# A minibinder against the bacterial protein A3K54_02155

The target was A3K54_02155, a bacterial UPF0251 protein. Its site was a largely hydrophobic surface of helices and strands, bordered by a loop bearing aromatic and basic residues.

Target sequence: MARPKKKRCIYQNPGFRYFKPRGIPLSQLNIIRLNLEEYEAIRLKDLVGLDQIEAAQQMNISRGTFQRILKSAHQKIARAIIENLAIEIKGGDVEITGAEDNKPPIVKP

Starting minibinder, 82 residues: SEEERLWRELRRLARRIAELVERSGSPEVREMVEYMRMFLSALESYFRENKDIDEKARERALRNLLEFFRAFLRFLREERRQ

Computed backbone of the complex, before any changes:
């Protein structure tokens, strides 16, 4: 959803990459943070379809480290879906630069 | 099983959404499709690795995700009509 129409599942934070359950305002949701390494592990394995060895090599980490990161990422996403948490993805320049819409999620977990 | 049926419906809906979006060209909508595929795969992997999760909780999570995909598909179809 670009801006308001193309991001129905993301309320109003154009600088955030997150998903929220329907019917609950973002200001009332707890947020689980998926860091850049966790996002990249899921992207390479589950979206691109690389095997664990190939994905670990692209991230320049061991296969064991990759498996641990991927497991953590899967757990966080599953927990967010089960518990109706918003998912915030932070990495590079996707970190919140404005103070208006991103304050509440970080102030109180 | 009902869980298997829900998984099939989720995958079918995600595929329809991806096909509709692939030609729209919007970078942000394409990114949303990537997240949807990511969530589907992550949930599947988590359930496989954690078989102790209550069956009702698993089905509820799948229904929550299915409603999310349906809302997104409806949004996409309304946007294309305009």
């Amino acid at each position: 959803m670009a801006r308001p129409k193309k991001k129905r599942c993301i309320y109003q934070n154009p600088g955030f990459r997150y998903f929220k359950p329907r019917g609950i305002p973002l200001s009332q949701l707890n947020i689980i943070r998926l860091n850049l390494e966790e996002y990249e592990a899921i992207r390479l394995k589950d979206l691109v379809g690389l095997d664990q060895i190939e994905a670990a090599q692209q991230m320049n980490i061991s296969r064991g480290t990759f498996q641990r990161i991927l497991k953590s990422a899967h757990q966080k996403i599953a927990r967010a879906i089960i518990e109706n948490l918003a998912i915030e993805i932070k990495g590079g320049d996707v970190e919140i630069t404005g103070a208006e819409d991103n304050k509440p999620p970080i102030v109180k977990p | 099983s009902e869980e298997e049926r829900l998984w099939r419906e989720l995958r079918r809906l995600a595929r329809r959404i991806a096909e509709l979006v692939e030609r729209s060209g919007s970078p942000e909508v394409r990114e949303m499709v990537e997240y949807m595929r990511m969530f589907l795969s992550a949930l599947e992997s988590y359930f496989r690795e954690n078989k102790d999760i209550d069956e009702k909780a698993r089905e509820r999570a799948l229904r929550n995700l299915l409603e999310f995909f349906r809302a997104f598909l409806r949004f996409l179809r309304e946007e294309r009509r305009q």

The binder's second helix lay across the site, with Phe39 against target Phe19, Ile77, Ile81 and Ile87, and its third helix alongside. All structures and binding outcomes here were computed, and experiments might tell a different story. Each candidate carried edits to the parent, the best binder up to that point.

## The target loop and its neighbouring surface

Met32 to Glu with Ala71 to Ser gave a far better predicted binder, which became the parent. Position 32 traded hydrophobic contact with target Ile10 and Phe19 for a salt bridge to target Arg22, whose backbone also hydrogen-bonded to binder Ser71. The binder shifted, bringing its Met36 onto target Phe19. Holding Arg22 in two ways probably helped, though neither edit was tested alone.

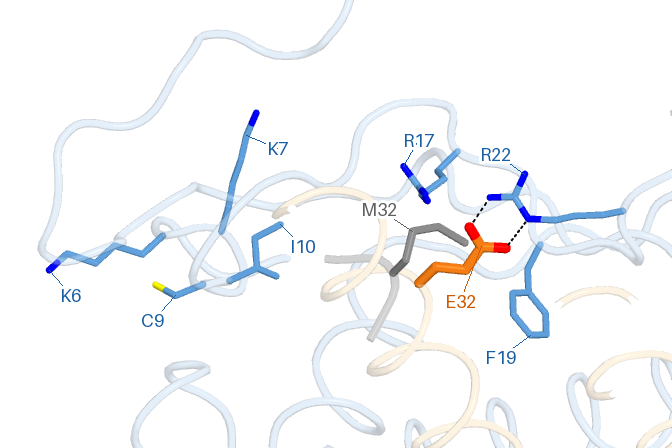
Met32 to Glu near target Ile10, Phe19 and Arg22, with the old side chain gray, the new orange and target residues blue. Dashes in these pictures mark polar contacts in a single prediction; the discussion ignores those that don't recur across predictions.

Glu32 to Arg, Phe39 to Tyr and Tyr46 to Met made a far poorer predicted binder. It could not be placed reliably, but a positive charge facing target Arg22 and a hydroxyl among hydrophobic residues were plausible liabilities.

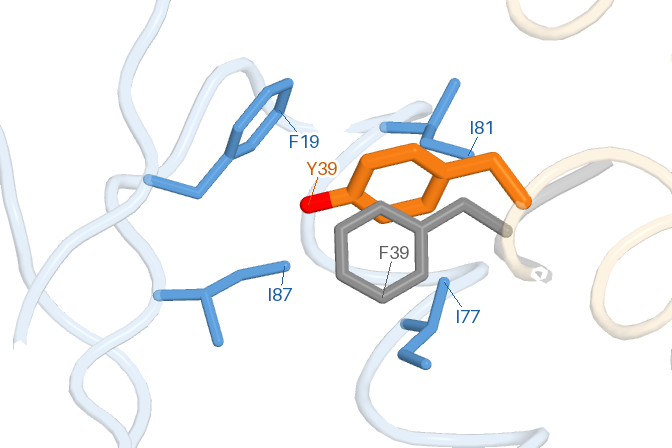
Phe39 to Tyr beside target Phe19, Ile77, Ile81 and Ile87.

With Glu32 to Arg and Ser71 to Gly, the candidate was a poorer predicted binder. Both the salt bridge and the backbone hydrogen bond to target Arg22 disappeared, supporting the idea that this arginine served as an anchor.

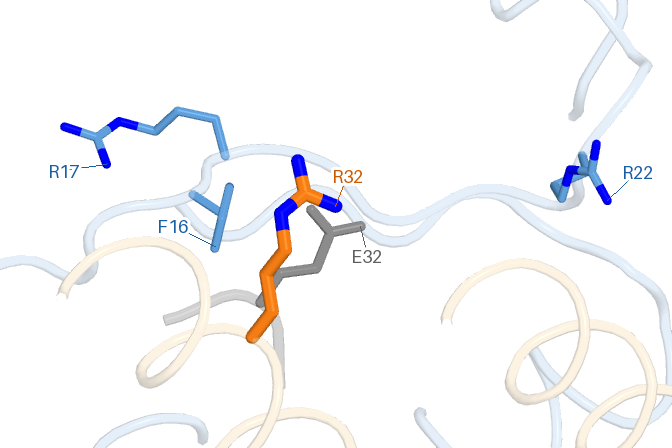
Glu32 to Arg near target Phe16, Arg17 and Arg22.

Glu31 to Arg, Glu32 to Gly and Tyr35 to Leu produced a far poorer predicted binder. The binder shifted, and its Arg31 and Leu35 both met target Phe16. That apparently could not replace the salt bridge and the tyrosine's broad contact with target Arg17, Phe19, Tyr39 and Ile89.

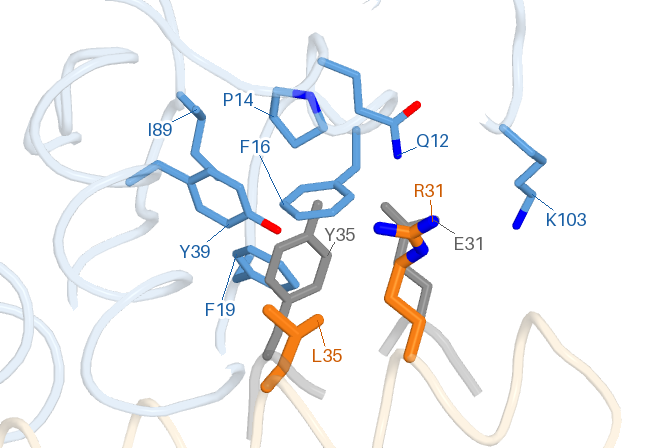
Tyr35 to Leu and Glu31 to Arg near target Phe16, Phe19, Tyr39 and Ile89.

Pairing Glu32 to Asp with Ser41 to Lys yielded a far poorer predicted binder. Aspartate kept the charge but lost target Arg22, probably for lack of reach. Lysine still lay against target Asp46, without serine's hydrogen bond or a salt bridge in its place.

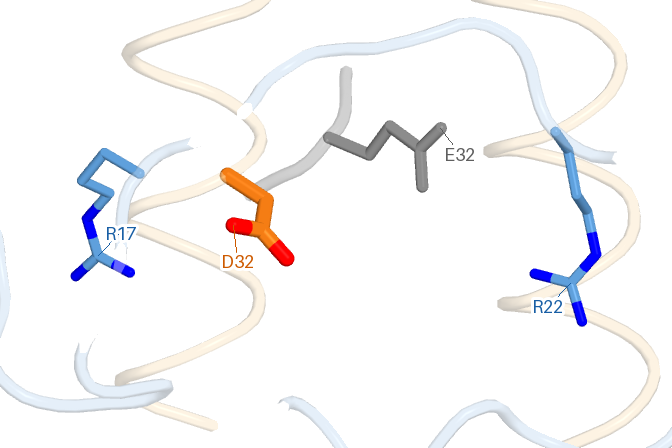
Glu32 to Asp beside target Arg17 and Arg22.

## The target's helical face

Ala42 to Ser, Tyr46 to Phe and Phe75 to Tyr gave a far poorer predicted binder, with no dependable placement. Binder Ala42 had rested on target Ile77, where a hydroxyl may have been unwelcome, but the cause remained unresolved.

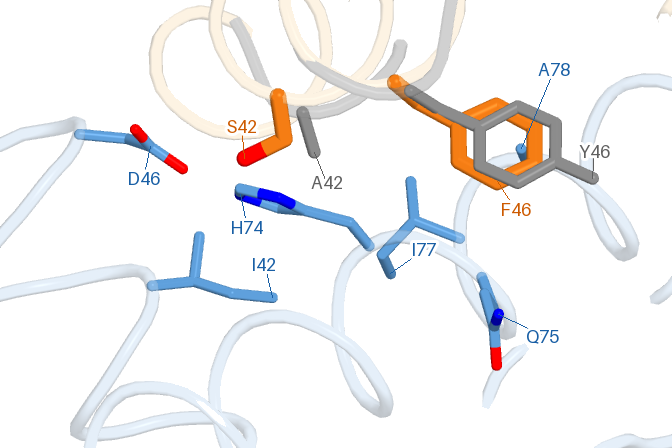
Tyr46 to Phe and Ala42 to Ser, overlaid on the parent's pose, near target His74, Gln75, Ile77 and Ala78.

The candidate carrying Glu34 to Leu and Met36 to Gly was a poorer predicted binder. Leucine kept contact with target Leu47 and added Val107, while glycine gave up target Phe19. That loss, or glycine's tendency to loosen helices, may have outweighed the gain.

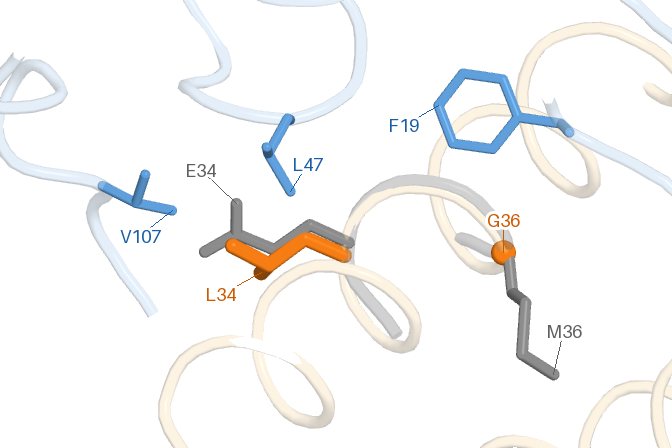
Glu34 to Leu and Met36 to Gly with target Phe19, Leu47 and Val107.

Ser41 to Gly and Tyr46 to Phe made a better predicted binder, and both were carried forward. Phenylalanine kept the ring's contacts with target His74, Gln75 and Ala78, so the hydroxyl seemed dispensable. Glycine surrendered the hydrogen bond to target Asp46, but binder Ser45 took it over, perhaps helped by the extra room.

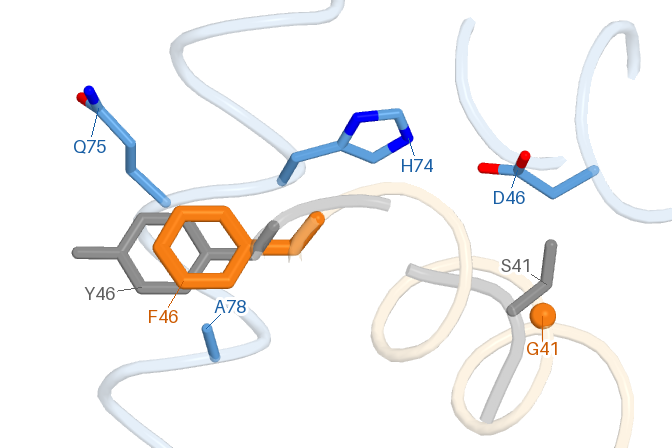
Tyr46 to Phe and Ser41 to Gly beside target Asp46, His74, Gln75 and Ala78.

Met38 to Glu with Glu49 to Gln resulted in a far poorer predicted binder, whose position was uncertain. Methionine had nestled among target Tyr39, Ile42, Arg43 and Leu47, where burying a carboxylate was probably costly despite the arginine. Glutamine may also have altered the hydrogen bond from binder position 49 to target His74.

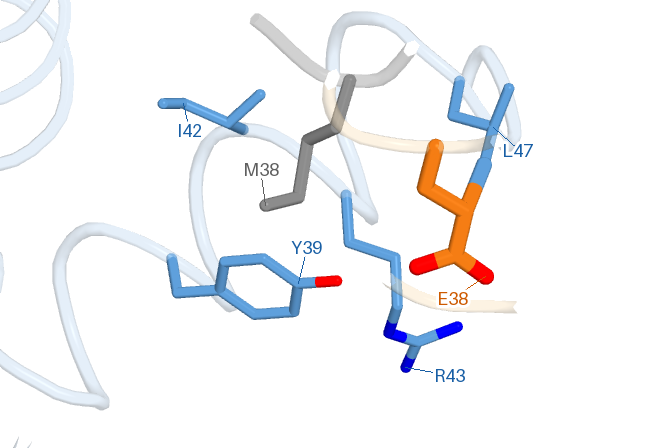
Met38 to Glu among target Tyr39, Ile42, Arg43 and Leu47.

After Ala42 to Leu and Arg60 to Glu, the candidate was a far poorer predicted binder. No trustworthy complex emerged. Binder Arg60 had only grazed target Ile82, so crowding by leucine near target Ile77 seemed the likelier cause, though unproven.

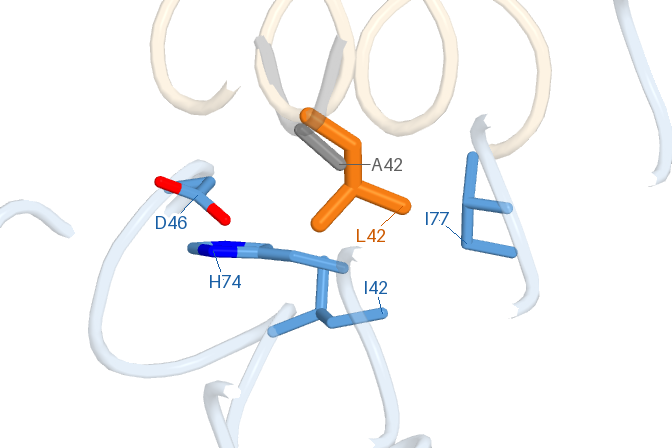
Ala42 to Leu, overlaid on the parent's pose, among target Ile42, Asp46, His74 and Ile77.

## The hydrophobic centre and its rim

Glu31 to Ala with Phe39 to Met left a comparable predicted binder, and the parent was retained. Alanine exchanged a hydrogen bond to the target's Gly15 backbone for contact with its Phe16. Methionine kept target Ile77 and reached Ile81 instead of Phe19 and Ile87, suggesting that a flexible hydrophobic chain could serve here.

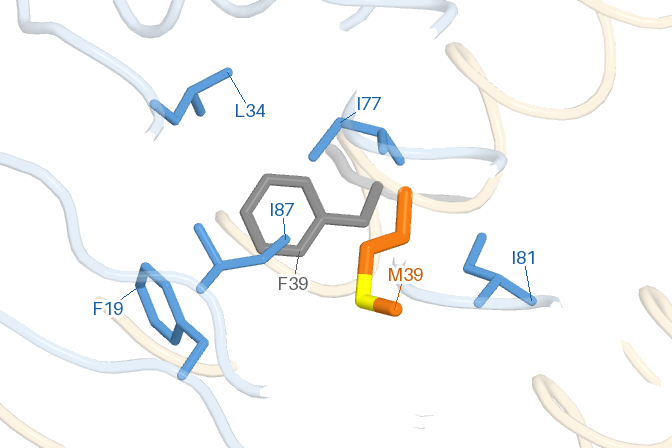
Phe39 to Met among target Phe19, Leu34, Ile77, Ile81 and Ile87.

Glu49 to Asp and Arg60 to Gln gave a far poorer predicted binder. Neither new residue held a stable contact. The shorter acid probably could not reach target His74 for a hydrogen bond, and the faint contact with target Ile82 went too.

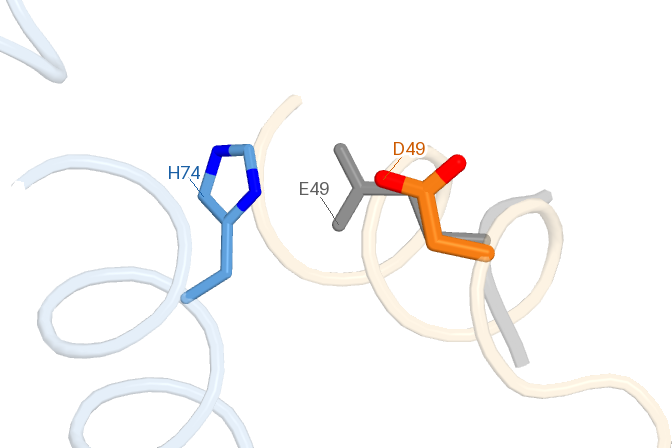
Glu49 to Asp beside target His74.

Combining Phe39 to Leu with Glu49 to Met made a far poorer predicted binder. Leucine retained target Phe19 and Ile77 but missed Ile87, and methionine lost the hydrogen bond to target His74. Either a less filled centre or the missing polar link could have been responsible.

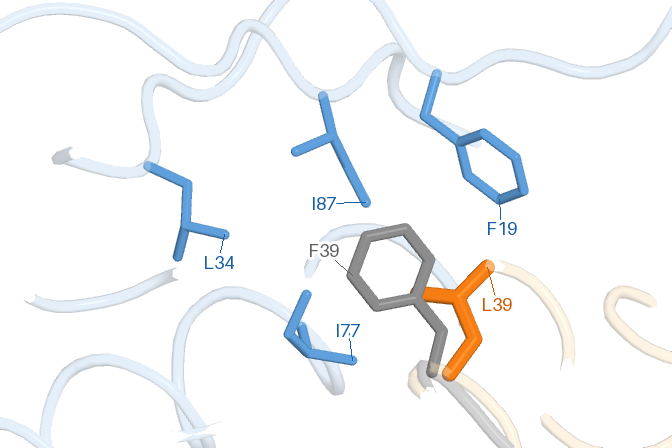
Phe39 to Leu among target Phe19, Leu34, Ile77 and Ile87.

Glu32 to Thr, Glu34 to Lys and Phe39 to Leu led to a far poorer predicted binder. Threonine lost the salt bridge to target Arg22, and leucine again missed target Ile87. Lysine's closer contact with target Leu47 apparently did not compensate.

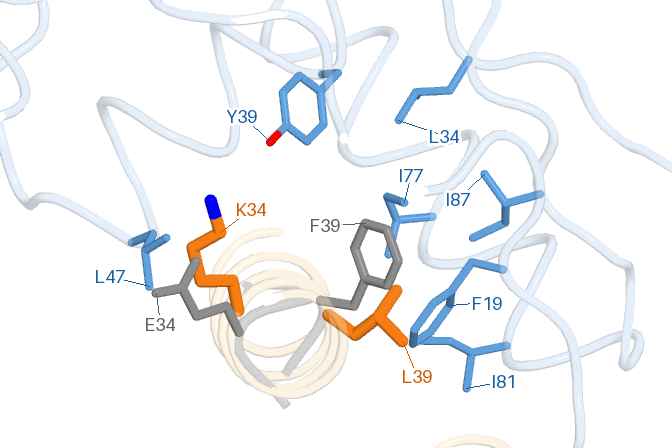
Phe39 to Leu and Glu34 to Lys near target Phe19, Leu47, Ile77 and Ile87.

## Along the target loop, Pro14 to Arg22

Glu31 to Gln, Phe68 to Ile and Phe75 to Pro produced a better predicted binder and a new parent. Glutamine kept the hydrogen bond to the target's Gly15 backbone and settled against its Pro14 and Phe16, a surface that may suit a neutral amide. Isoleucine retained target Phe19 and Pro21 but lost Lys20, while proline only brushed target Arg22. The contacts pointed toward glutamine, but the edits were not separated.

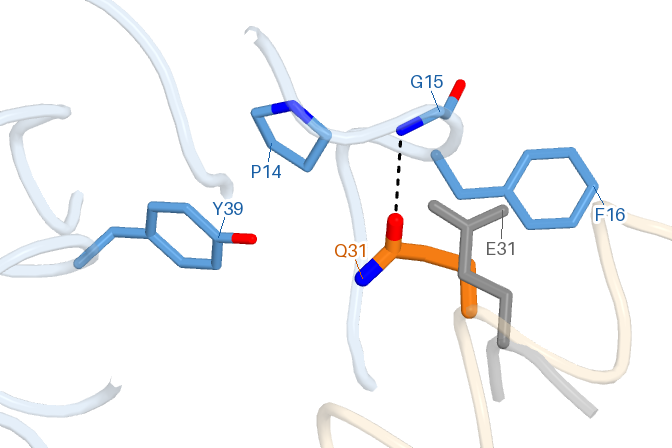
Glu31 to Gln beside target Pro14, Gly15, Phe16 and Tyr39.

With Glu28 to Ala, Arg48 to Asp and Ile68 to Asp, the candidate was a far poorer predicted binder. Binder positions 28 and 48 had made little or no contact. Asp68 merely skimmed target Phe19 and Pro21, probably a poor setting for a charge, and binder Gln31 lost its hold on the loop.

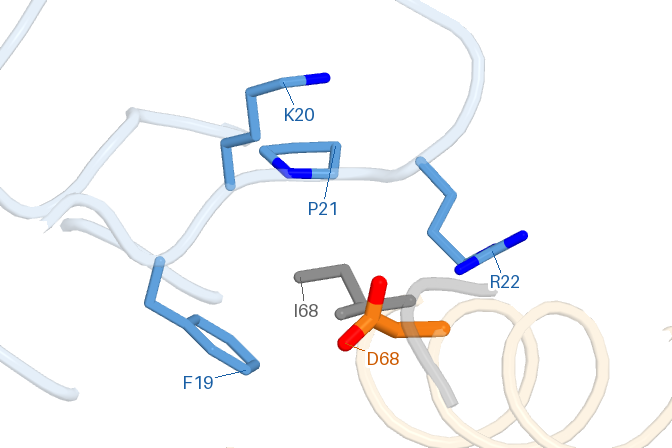
Ile68 to Asp beside target Phe19, Lys20, Pro21 and Arg22.

## The whole interface

The best design carried Gln31, Glu32, Gly41, Phe46, Ile68, Ser71 and Pro75, and was a far better predicted binder than the start.

Final sequence: SEEERLWRELRRLARRIAELVERSGSPEVRQEVEYMRMFLGALESFFRENKDIDEKARERALRNLLEIFRSFLRPLREERRQ

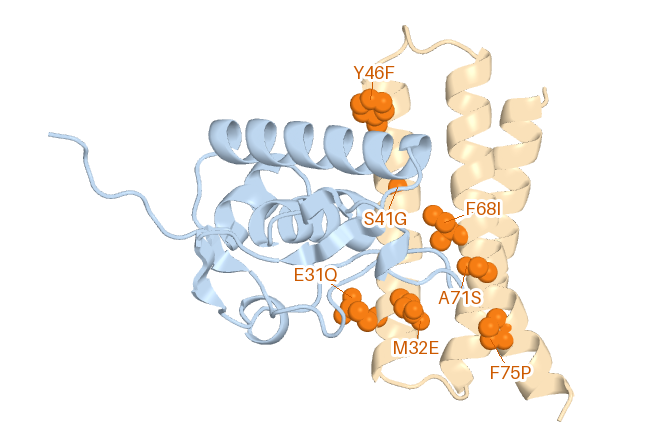
The final complex, target pale blue and binder pale orange, with side chains that differ from the start as orange spheres.

The predictions favored a hydrophobic centre on the binder: Tyr35 spanning the target loop and Ile89, Met38 against target Ile42 and Leu47, and phenylalanine, or perhaps methionine, at 39 against target Ile77. Around it they favored small residues at binder positions 41 and 42, a ring at 46 and nonpolar side chains at 36 and 68.

At the rim, they favored polar groups with enough reach: binder Glu32 and Ser71 for target Arg22, binder Glu49 for target His74, and binder Gln31 for the loop backbone. They disfavored shortening either glutamate, placing acids at 38 or 68, leucine at 35 or 39, and added bulk or polarity at 42. Because every candidate combined edits, each of these preferences remained an inference.